# Mutational analysis of a minibinder against a BTB/POZ domain-containing protein

The target was a BTB/POZ domain-containing protein from Eurotiomycetidae.

Target sequence: MVRFMYEADYDGSGSNRGRISPMLFNARVYEVAEKYSILHLKERAKTKFKDAVRTCWDMDDFSPAIKEVYTNTPSIDRGLRDIISQTAFQNIESLLRKDDFQSVLVEYPGFSADVVRLQANSSHPPPANPQRTRCNNCGYNIY

Starting binder sequence: MSSLEELKKEIEELAERAAEEAEDEEDEEEFISIIVEIIEKFIKFMRSNGVSKKAIEEVLDDLADILFEAEDPSDAISAILDEFYKILHQ

Predicted starting complex, target first:
Amino acid sequence: MVRFMYEADYDGSGSNRGRISPMLFNARVYEVAEKYSILHLKERAKTKFKDAVRTCWDMDDFSPAIKEVYTNTPSIDRGLRDIISQTAFQNIESLLRKDDFQSVLVEYPGFSADVVRLQANSSHPPPANPQRTRCNNCGYNIY
Amino acid sequence: MSSLEELKKEIEELAERAAEEAEDEEDEEEFISIIVEIIEKFIKFMRSNGVSKKAIEEVLDDLADILFEAEDPSDAISAILDEFYKILHQ
């Protein structure tokens, strides 16, 4: 799934042109697995979601993924919410420069509260280290 | 028309739509929605026929391997259909 979603020319603007978002797909698989209590599928989708978010958080499907997760999982289900809020917290300075991310912070108060809670409780630096790892799945630099 | 034949027709129509959406680079959310709907119909079908939760999980583990390891959308769709027909013949 992830391989064919990222195989074509992926430009550095964060556009996911002509590809299937692995963040959105795995969030939707996670949601259906939870709906029907299919534990193995739920855990596999969570793992794939985590990998996609950690490597491609700066892509333009990140904000849609936040919307998907905070609309379609209940607040007590921490599986996807913890992954996406922690990644957003770690990269918050970069993400705040994006208009679509700023809109999500306003429109999705559950997400904003999770990020603020991480800030308030953190013993780690909030901004990610600017030294980066290249995304092996898309060839894009992640920070 | 039997409920099994109706389900078979529905799955085949969904798979055909998914193949068409896979060729349209602008409709990724529709492709995702179709694949999720196919998964839902598998689950509902197996439950309504008294398949145990354990057996459902085994089928869905196999389906997940197909979905997460497919190299392109058409291979994923073909493999989903093959898995469905295998279940129908049991």

All structures and outcomes described here were computed, and no affinity was measured.

## 1. Positions 28, 33, 47 and 67

Four binder mutations were combined: Glu28 to Arg, Ser33 to Thr, Arg47 to His and Leu67 to Phe. The original residues had hydrogen-bonded, respectively, to the target's Ser21 backbone, Arg28, Tyr36 backbone and Met1 backbone. Predicted affinity decreased relative to the starting design, and no reliable pose emerged. A positive charge near target Arg19 may have been unfavorable, although no mutation was isolated.

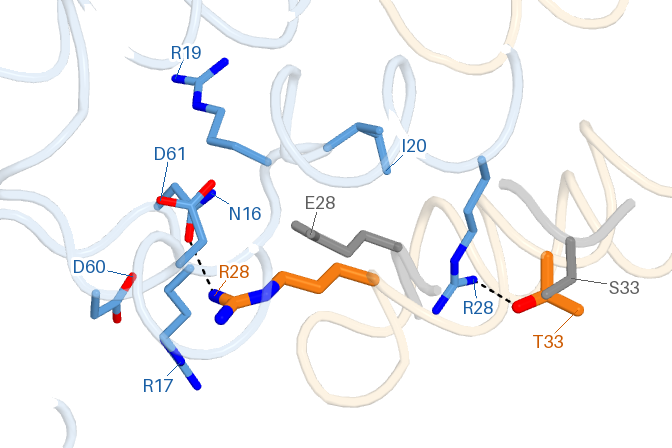
Glu28 to Arg and Ser33 to Thr near target Arg19, Ile20 and Arg28, with old side chains gray, new ones orange and target residues blue. Throughout, dashed lines are the polar contacts of just the one model drawn; the description keeps to bonds found in a majority of the models.

## 2. Positions 35, 36, 61 and 67

This design changed Ile35 to Lys, Val36 to Tyr, Asp61 to Glu and Leu67 to Met. Ile35 had rested against target Phe25, and Val36 against target Arg28 and Val32; Asp61 and Leu67 had bonded to target His40 and Met1, respectively. It was inferior by the score and could not be placed confidently. Adding charge and bulk to the hydrophobic face of binder helix 2 plausibly disrupted packing.

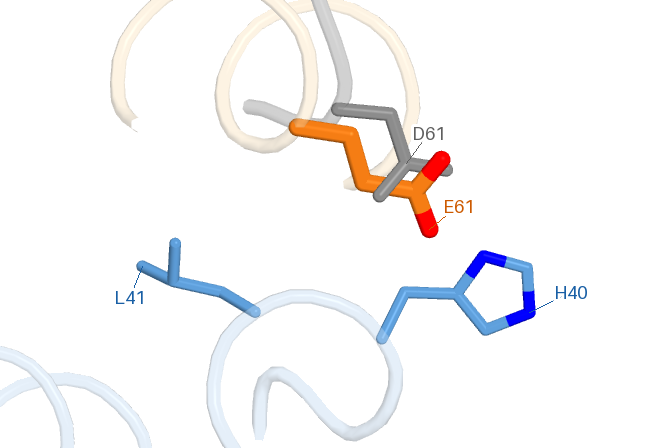
Asp61 to Glu beside target His40 and Leu41, with the variant laid onto the earlier pose.

## 3. Position 60

Leu60, which lay against target Ile38 from binder helix 3, was mutated to Lys. A large predicted loss followed, with no dependable pose. This hydrophobic site probably could not offset the cost of burying a charge.

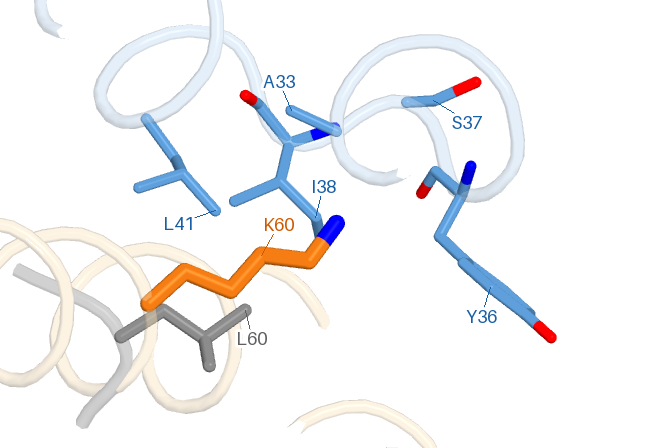
Leu60 to Lys near target Ile38 and Leu41, with the variant superimposed on the earlier pose.

## 4. Positions 36 and 70

The mutations were Val36 to Ile and Ala70 to Val. Val36 had touched target Arg28 and Val32, while Ala70, in a loop, had shared a backbone hydrogen bond with target Met1. Predicted binding was improved, and this design became the current lead. Ile36 additionally reached target Val29, Val70 made no stable contact, and binder Leu67 and Phe68 settled against target Phe25. Fuller hydrophobic packing was the likely reason, though neither mutation was tested alone.

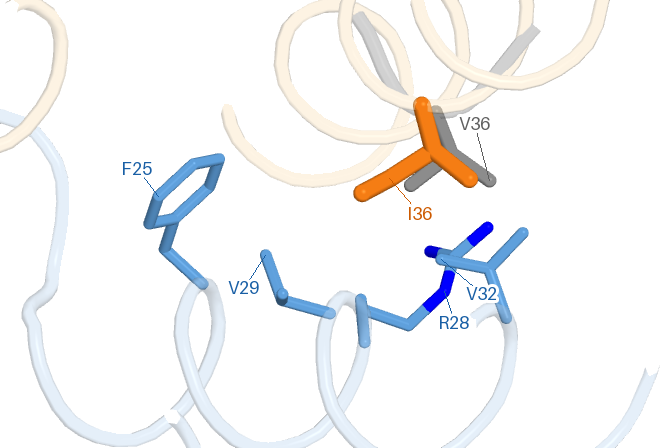
Val36 to Ile among target Phe25, Arg28, Val29 and Val32, with the old binder laid onto the new pose.

## 5. Position 15

Ala15, in binder helix 1 and without a persistent target contact, was changed to Arg. Predicted affinity decreased. Arg15 also made no steady contact, but the pose shifted, separating binder Phe31 from target Ile20 and binder Ile43 from target Ile38. The effect was presumably indirect.

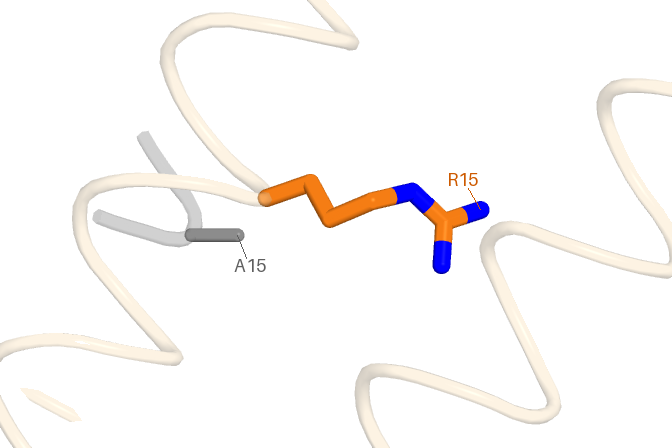
Ala15 to Arg, with no target residue close enough to be drawn.

## 6. Positions 18, 19, 47 and 61

Ala18 to Lys and Ala19 to Leu, both outside the interface, accompanied Arg47 to Phe and Asp61 to Ser. In the current lead, Arg47 hydrogen-bonded to the target's Tyr36 backbone and Asp61 formed a salt bridge with target Arg44. Predicted binding was essentially unchanged, and the lead was retained. In a shifted pose, Phe47 met target Tyr36 and Ile38, while Ser61 kept a backbone hydrogen bond to target Arg44. New packing may have balanced the lost polar interactions.

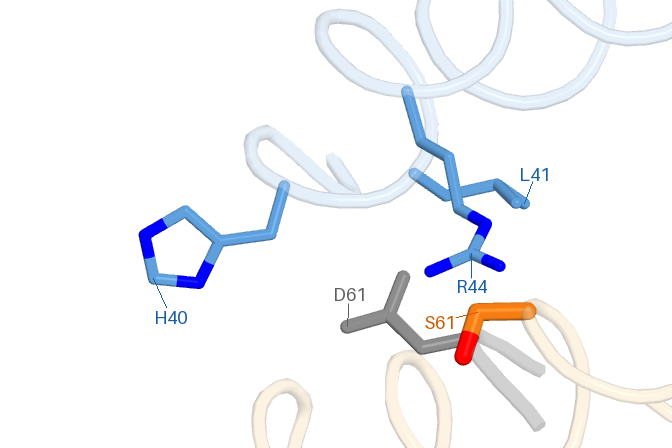
Asp61 to Ser beside target His40, Leu41 and Arg44.

## 7. Position 57

Binder Glu57, which lay against target Ile38 and His40, was mutated to Gln. The result was a predicted loss. Gln57 kept those neighbors, but the pose moved and the salt bridge from binder Asp61 to target Arg44 disappeared. Since the two side chains are similar in size, the negative charge probably mattered.

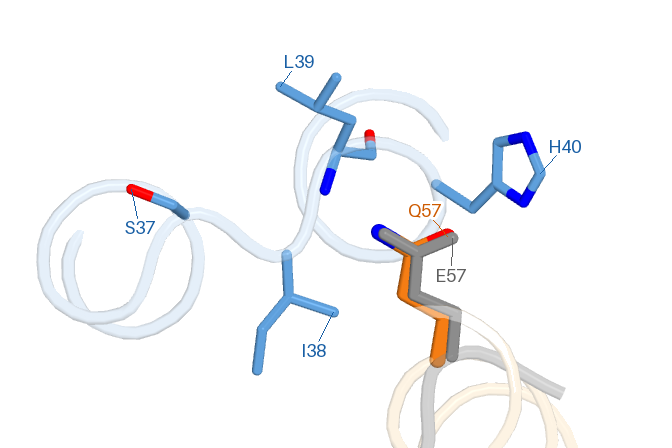
Glu57 to Gln alongside target Ser37, Ile38, Leu39 and His40.

## 8. Position 61

The sole mutation was Asp61 to Ile, at a residue engaging target Arg44 through a salt bridge and a backbone hydrogen bond. It produced a large predicted gain and became the current lead. Ile61 nestled against target His40, Leu41 and Arg44. As the pose shifted, binder Glu57 bonded to the target's His40 backbone, and binder Phe68 reached target Ile20 and Pro22. The partly nonpolar site apparently suited Ile better than a carboxylate, which is costly to desolvate, and the repositioning may also have contributed.

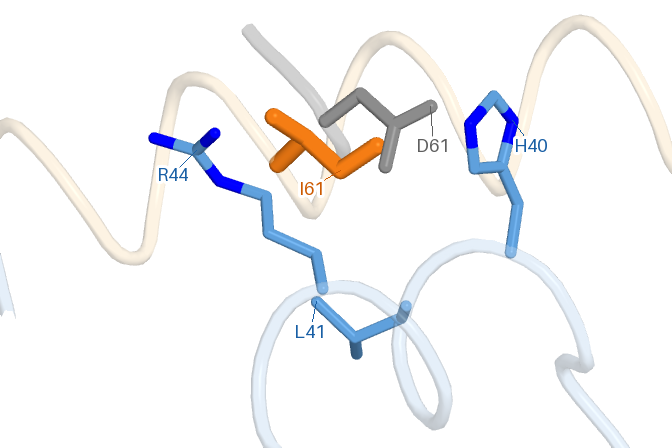
Asp61 to Ile against target His40, Leu41 and Arg44.

## 9. Positions 36 and 61

This design combined Ile36 to Tyr with Ile61 to Thr. Ile36 had contacted target Arg28, Val29 and Val32, and Ile61 target His40, Leu41 and Arg44. Predicted binding was greatly reduced, leaving no credible pose. Both designs containing Tyr36 had now lost their pose, suggesting that the ring was too bulky, although Thr61 may have contributed.

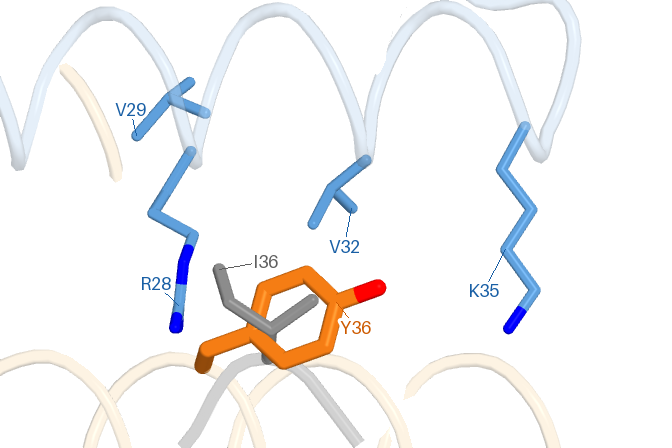
Ile36 to Tyr near target Arg28, Val29, Val32 and Lys35.

## 10. Positions 28 and 57

The mutations were Glu28 to Asp and Glu57 to Tyr. Glu28 had hydrogen-bonded to the target backbone at Ser21, and Glu57 at Leu39 and His40. The design was inferior by the score. In the altered pose, Asp28 only grazed target residues 19 to 21, while Tyr57 leaned on target His40 and Leu41. Neither retained the backbone bonds, which probably depended on glutamate's reach and carboxylate.

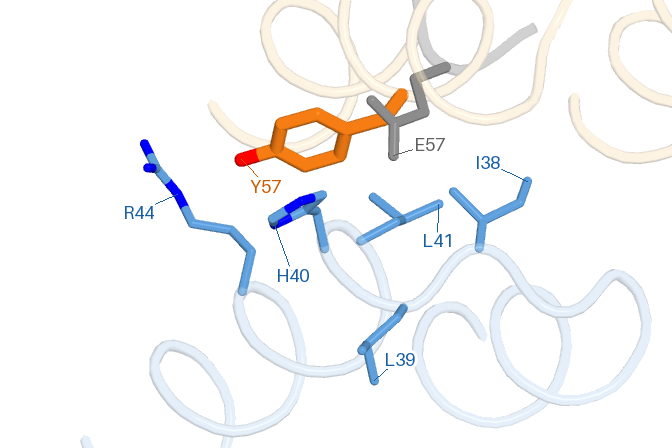
Glu57 to Tyr near target Ile38, Leu39, His40 and Leu41.

## 11. Positions 39, 43, 69 and 70

Ile39 to Val, Ile43 to Met, Glu69 to Tyr and Val70 to Arg were introduced together. Ile39 had brushed target Val32 and Ile43 had contacted target Tyr36 and Ile38; the others had no stable partners. Predicted affinity decreased sharply, and the pose became uncertain. Poorer packing along binder helix 2 was one possible cause.

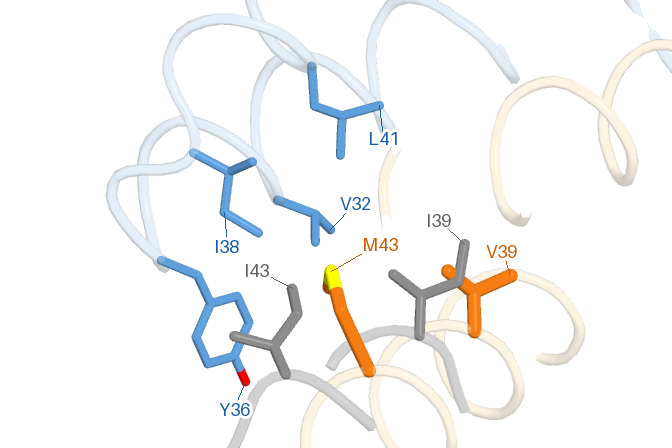
Ile43 to Met and Ile39 to Val near target Val32, Tyr36, Ile38 and Leu41.

## 12. Positions 31 and 60

This design changed Phe31 to Ser and Leu60 to Phe. Phe31 had covered target Ile20, and Leu60 had adjoined target Ile38 and Leu41. Predicted binding was reduced. Ser31 made no lasting contact; Phe60 kept its neighbors, but the pose shifted and binder Ile61 left target Leu41 and Arg44. Either the missing ring at 31 or crowding at 60 could have been responsible.

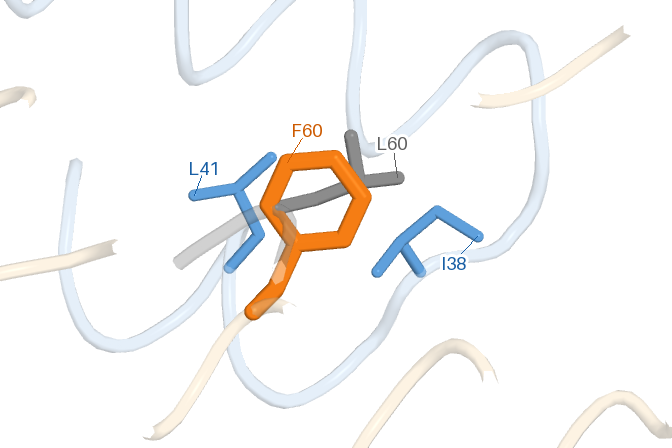
Leu60 to Phe beside target Ile38 and Leu41, with the old binder superimposed on the new pose.

## 13. Positions 44, 60, 67 and 69

The mutations were Lys44 to Arg, Leu60 to Ile, Leu67 to Pro and Glu69 to Asp. Lys44 had touched target Tyr36, Leu60 target Ile38 and Leu41, and Leu67, marginally, target Ile20; Glu69 had no steady partner. The design was superior by the score and became the current lead. Binder Arg44 hydrogen-bonded to target Tyr36 despite the nearby positive charge of target Lys35. Ile60 retained target Leu41, Asp69 remained uninvolved, and both Pro67 and Ile36 met target Phe25. Better enclosure of that ring may have helped, but credit could not be assigned.

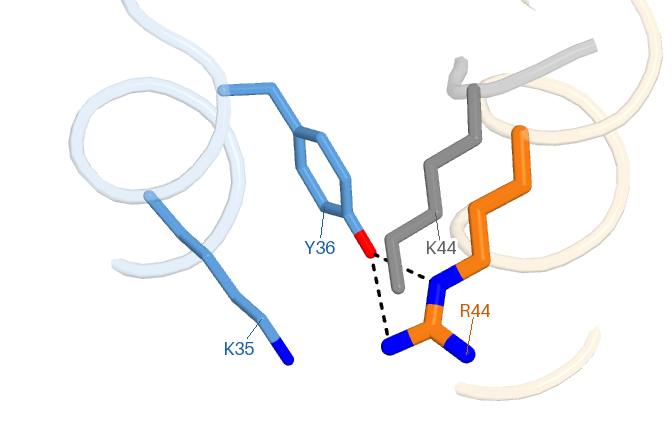
Lys44 to Arg beside target Lys35 and Tyr36.

## 14. Positions 23, 44, 61 and 72

Glu23 to Met and Asp72 to Gln, both lacking stable contacts, were combined with Arg44 to Ala and Ile61 to Gly. Binder Arg44 had bonded to target Tyr36, and Ile61 had rested on target Leu41 and Arg44. Predicted binding was about the same, so the lead stood. Ala44 scarcely reached target Tyr36, while Gly61 formed a backbone hydrogen bond with target Arg44. That bond and relief of repulsion from target Lys35 may have compensated. The earlier gain at 61 may therefore have owed partly to removing Asp.

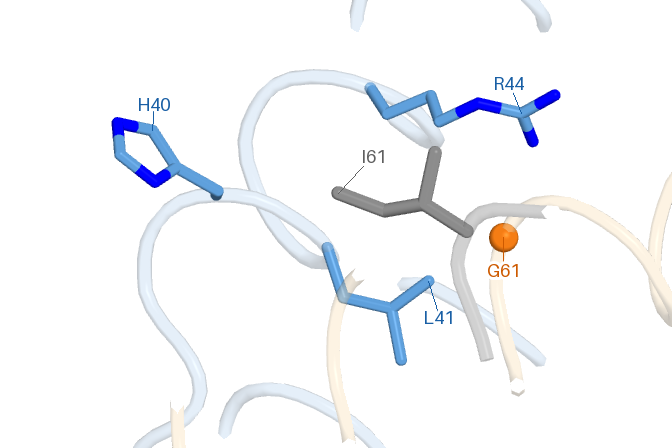
Ile61 to Gly near target His40, Leu41 and Arg44.

## 15. Position 32

Binder Ile32, seated against target Ile20, Leu24 and Phe25, was mutated to His. Predicted affinity decreased. His32 lost target Leu24 and hydrogen-bonded to the target's Ser21 backbone, while binder Glu28 lost its bond there. The polar ring apparently sacrificed hydrophobic packing merely to replace an existing hydrogen bond.

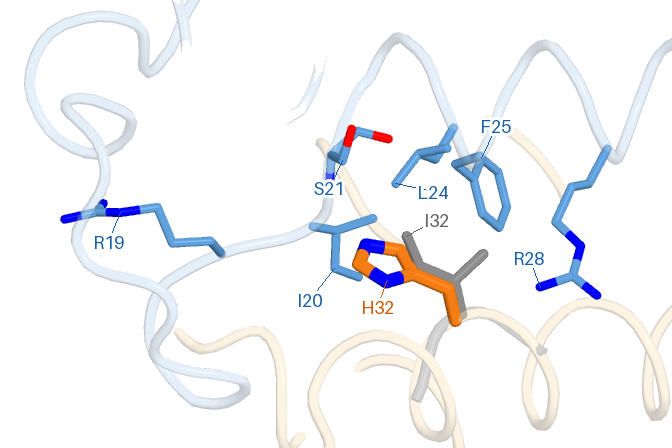
Ile32 to His among target Ile20, Ser21, Leu24 and Phe25.

## 16. Positions 26, 28, 44 and 69

This design comprised Glu26 to Leu, Glu28 to Ala, Arg44 to Glu and Asp69 to Glu. Glu26 had skimmed target Arg3, Glu28 had bonded to target Ser21 and binder Arg44 to target Tyr36, and Asp69 had no steady partner. A predicted loss resulted. Leu26 reached target Arg19, but Ala28 could not keep the Ser21 bond. Glu44 bonded to target Tyr36, whereas binder Glu40 no longer did. The forfeited hydrogen bonds probably outweighed the new packing.

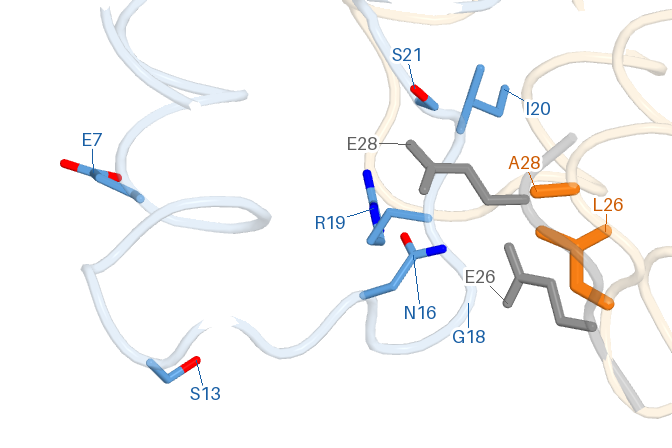
Glu28 to Ala and Glu26 to Leu near target Arg19, Ile20 and Ser21.

## 17. Positions 26, 64, 67 and 74

The mutations were Glu26 to Asn, Ala64 to Lys, Pro67 to Val and Ser74 to Asp. Glu26 had lightly touched target Arg3, and Ala64 target Phe25 and Val29; Pro67 lay against target Phe25, and Ser74 had no stable contact. The design was far inferior by the score. The pose shifted, with Val67 still on target Phe25 and Lys64 meeting target Val29 close to target Arg44. Repulsion between these positive side chains was a plausible cause.

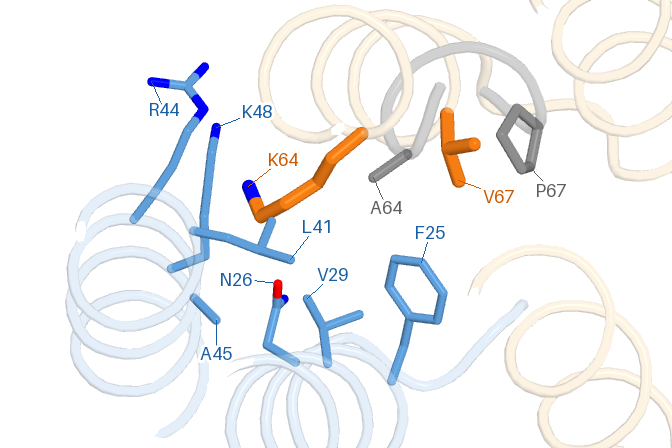
Ala64 to Lys and Pro67 to Val near target Phe25, Val29 and Arg44.

## 18. Positions 26, 33, 43 and 44

Glu26 to Asn, Ser33 to Pro, Ile43 to Ala and Arg44 to Glu were tested together. The original residues had, respectively, grazed target Arg3, bonded to target Arg28, contacted target Tyr36 and Ile38, and bonded to target Tyr36. Predicted binding was severely reduced, and no pose was trustworthy. Proline may have distorted binder helix 2, while Ala43 removed hydrophobic bulk.

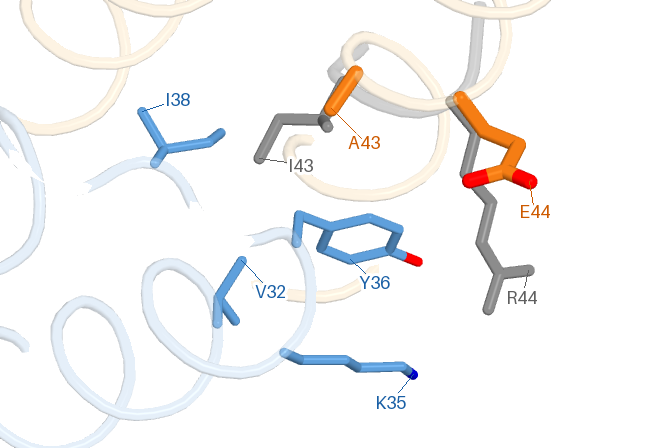
Arg44 to Glu and Ile43 to Ala near target Lys35, Tyr36 and Ile38.

## The resulting binder and the target's preferences

Design 13 was the best overall, with a confidently modelled interface and a large predicted gain over the start. It carried Val36 to Ile, Lys44 to Arg, Leu60 to Ile, Asp61 to Ile, Leu67 to Pro, Glu69 to Asp and Ala70 to Val.

Final binder sequence: MSSLEELKKEIEELAERAAEEAEDEEDEEEFISIIIEIIEKFIRFMRSNGVSKKAIEEVIIDLADIPFDVEDPSDAISAILDEFYKILHQ

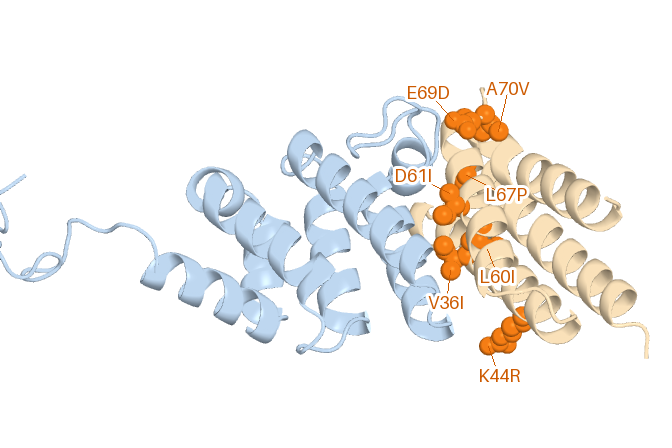
The final complex, with the target pale blue, the binder pale orange and side chains differing from the start as orange spheres.

The predictions favored two hydrophobic patches on binder helices 2 and 3. Binder Phe31, Ile32, Ile35, Ile36, Pro67 and Phe68 covered the region around target Ile20 and Phe25, while Ile43, Ile60 and Ile61 covered target Tyr36, Ile38 and Leu41. Medium-sized aliphatic residues suited positions 32, 36 and 60. At 61, Ile clearly surpassed Asp, although Gly was tolerated in one combination.

Around these patches, the models favored glutamates at binder positions 28 and 57, which reached exposed target backbone. Binder Ser33 bonded to target Arg28, and Glu40 and Asp65 paired with target Lys35 and Arg44, respectively, though these interactions were never tested individually.

The predictions argued against Lys60, His32, Gln57 and, despite its lack of target contacts, Arg15 in the binder. Evidence from combined mutations also discouraged Tyr36, Pro33, small residues at 31 or 43, and positive charges at 28 or 64, near the target's arginines.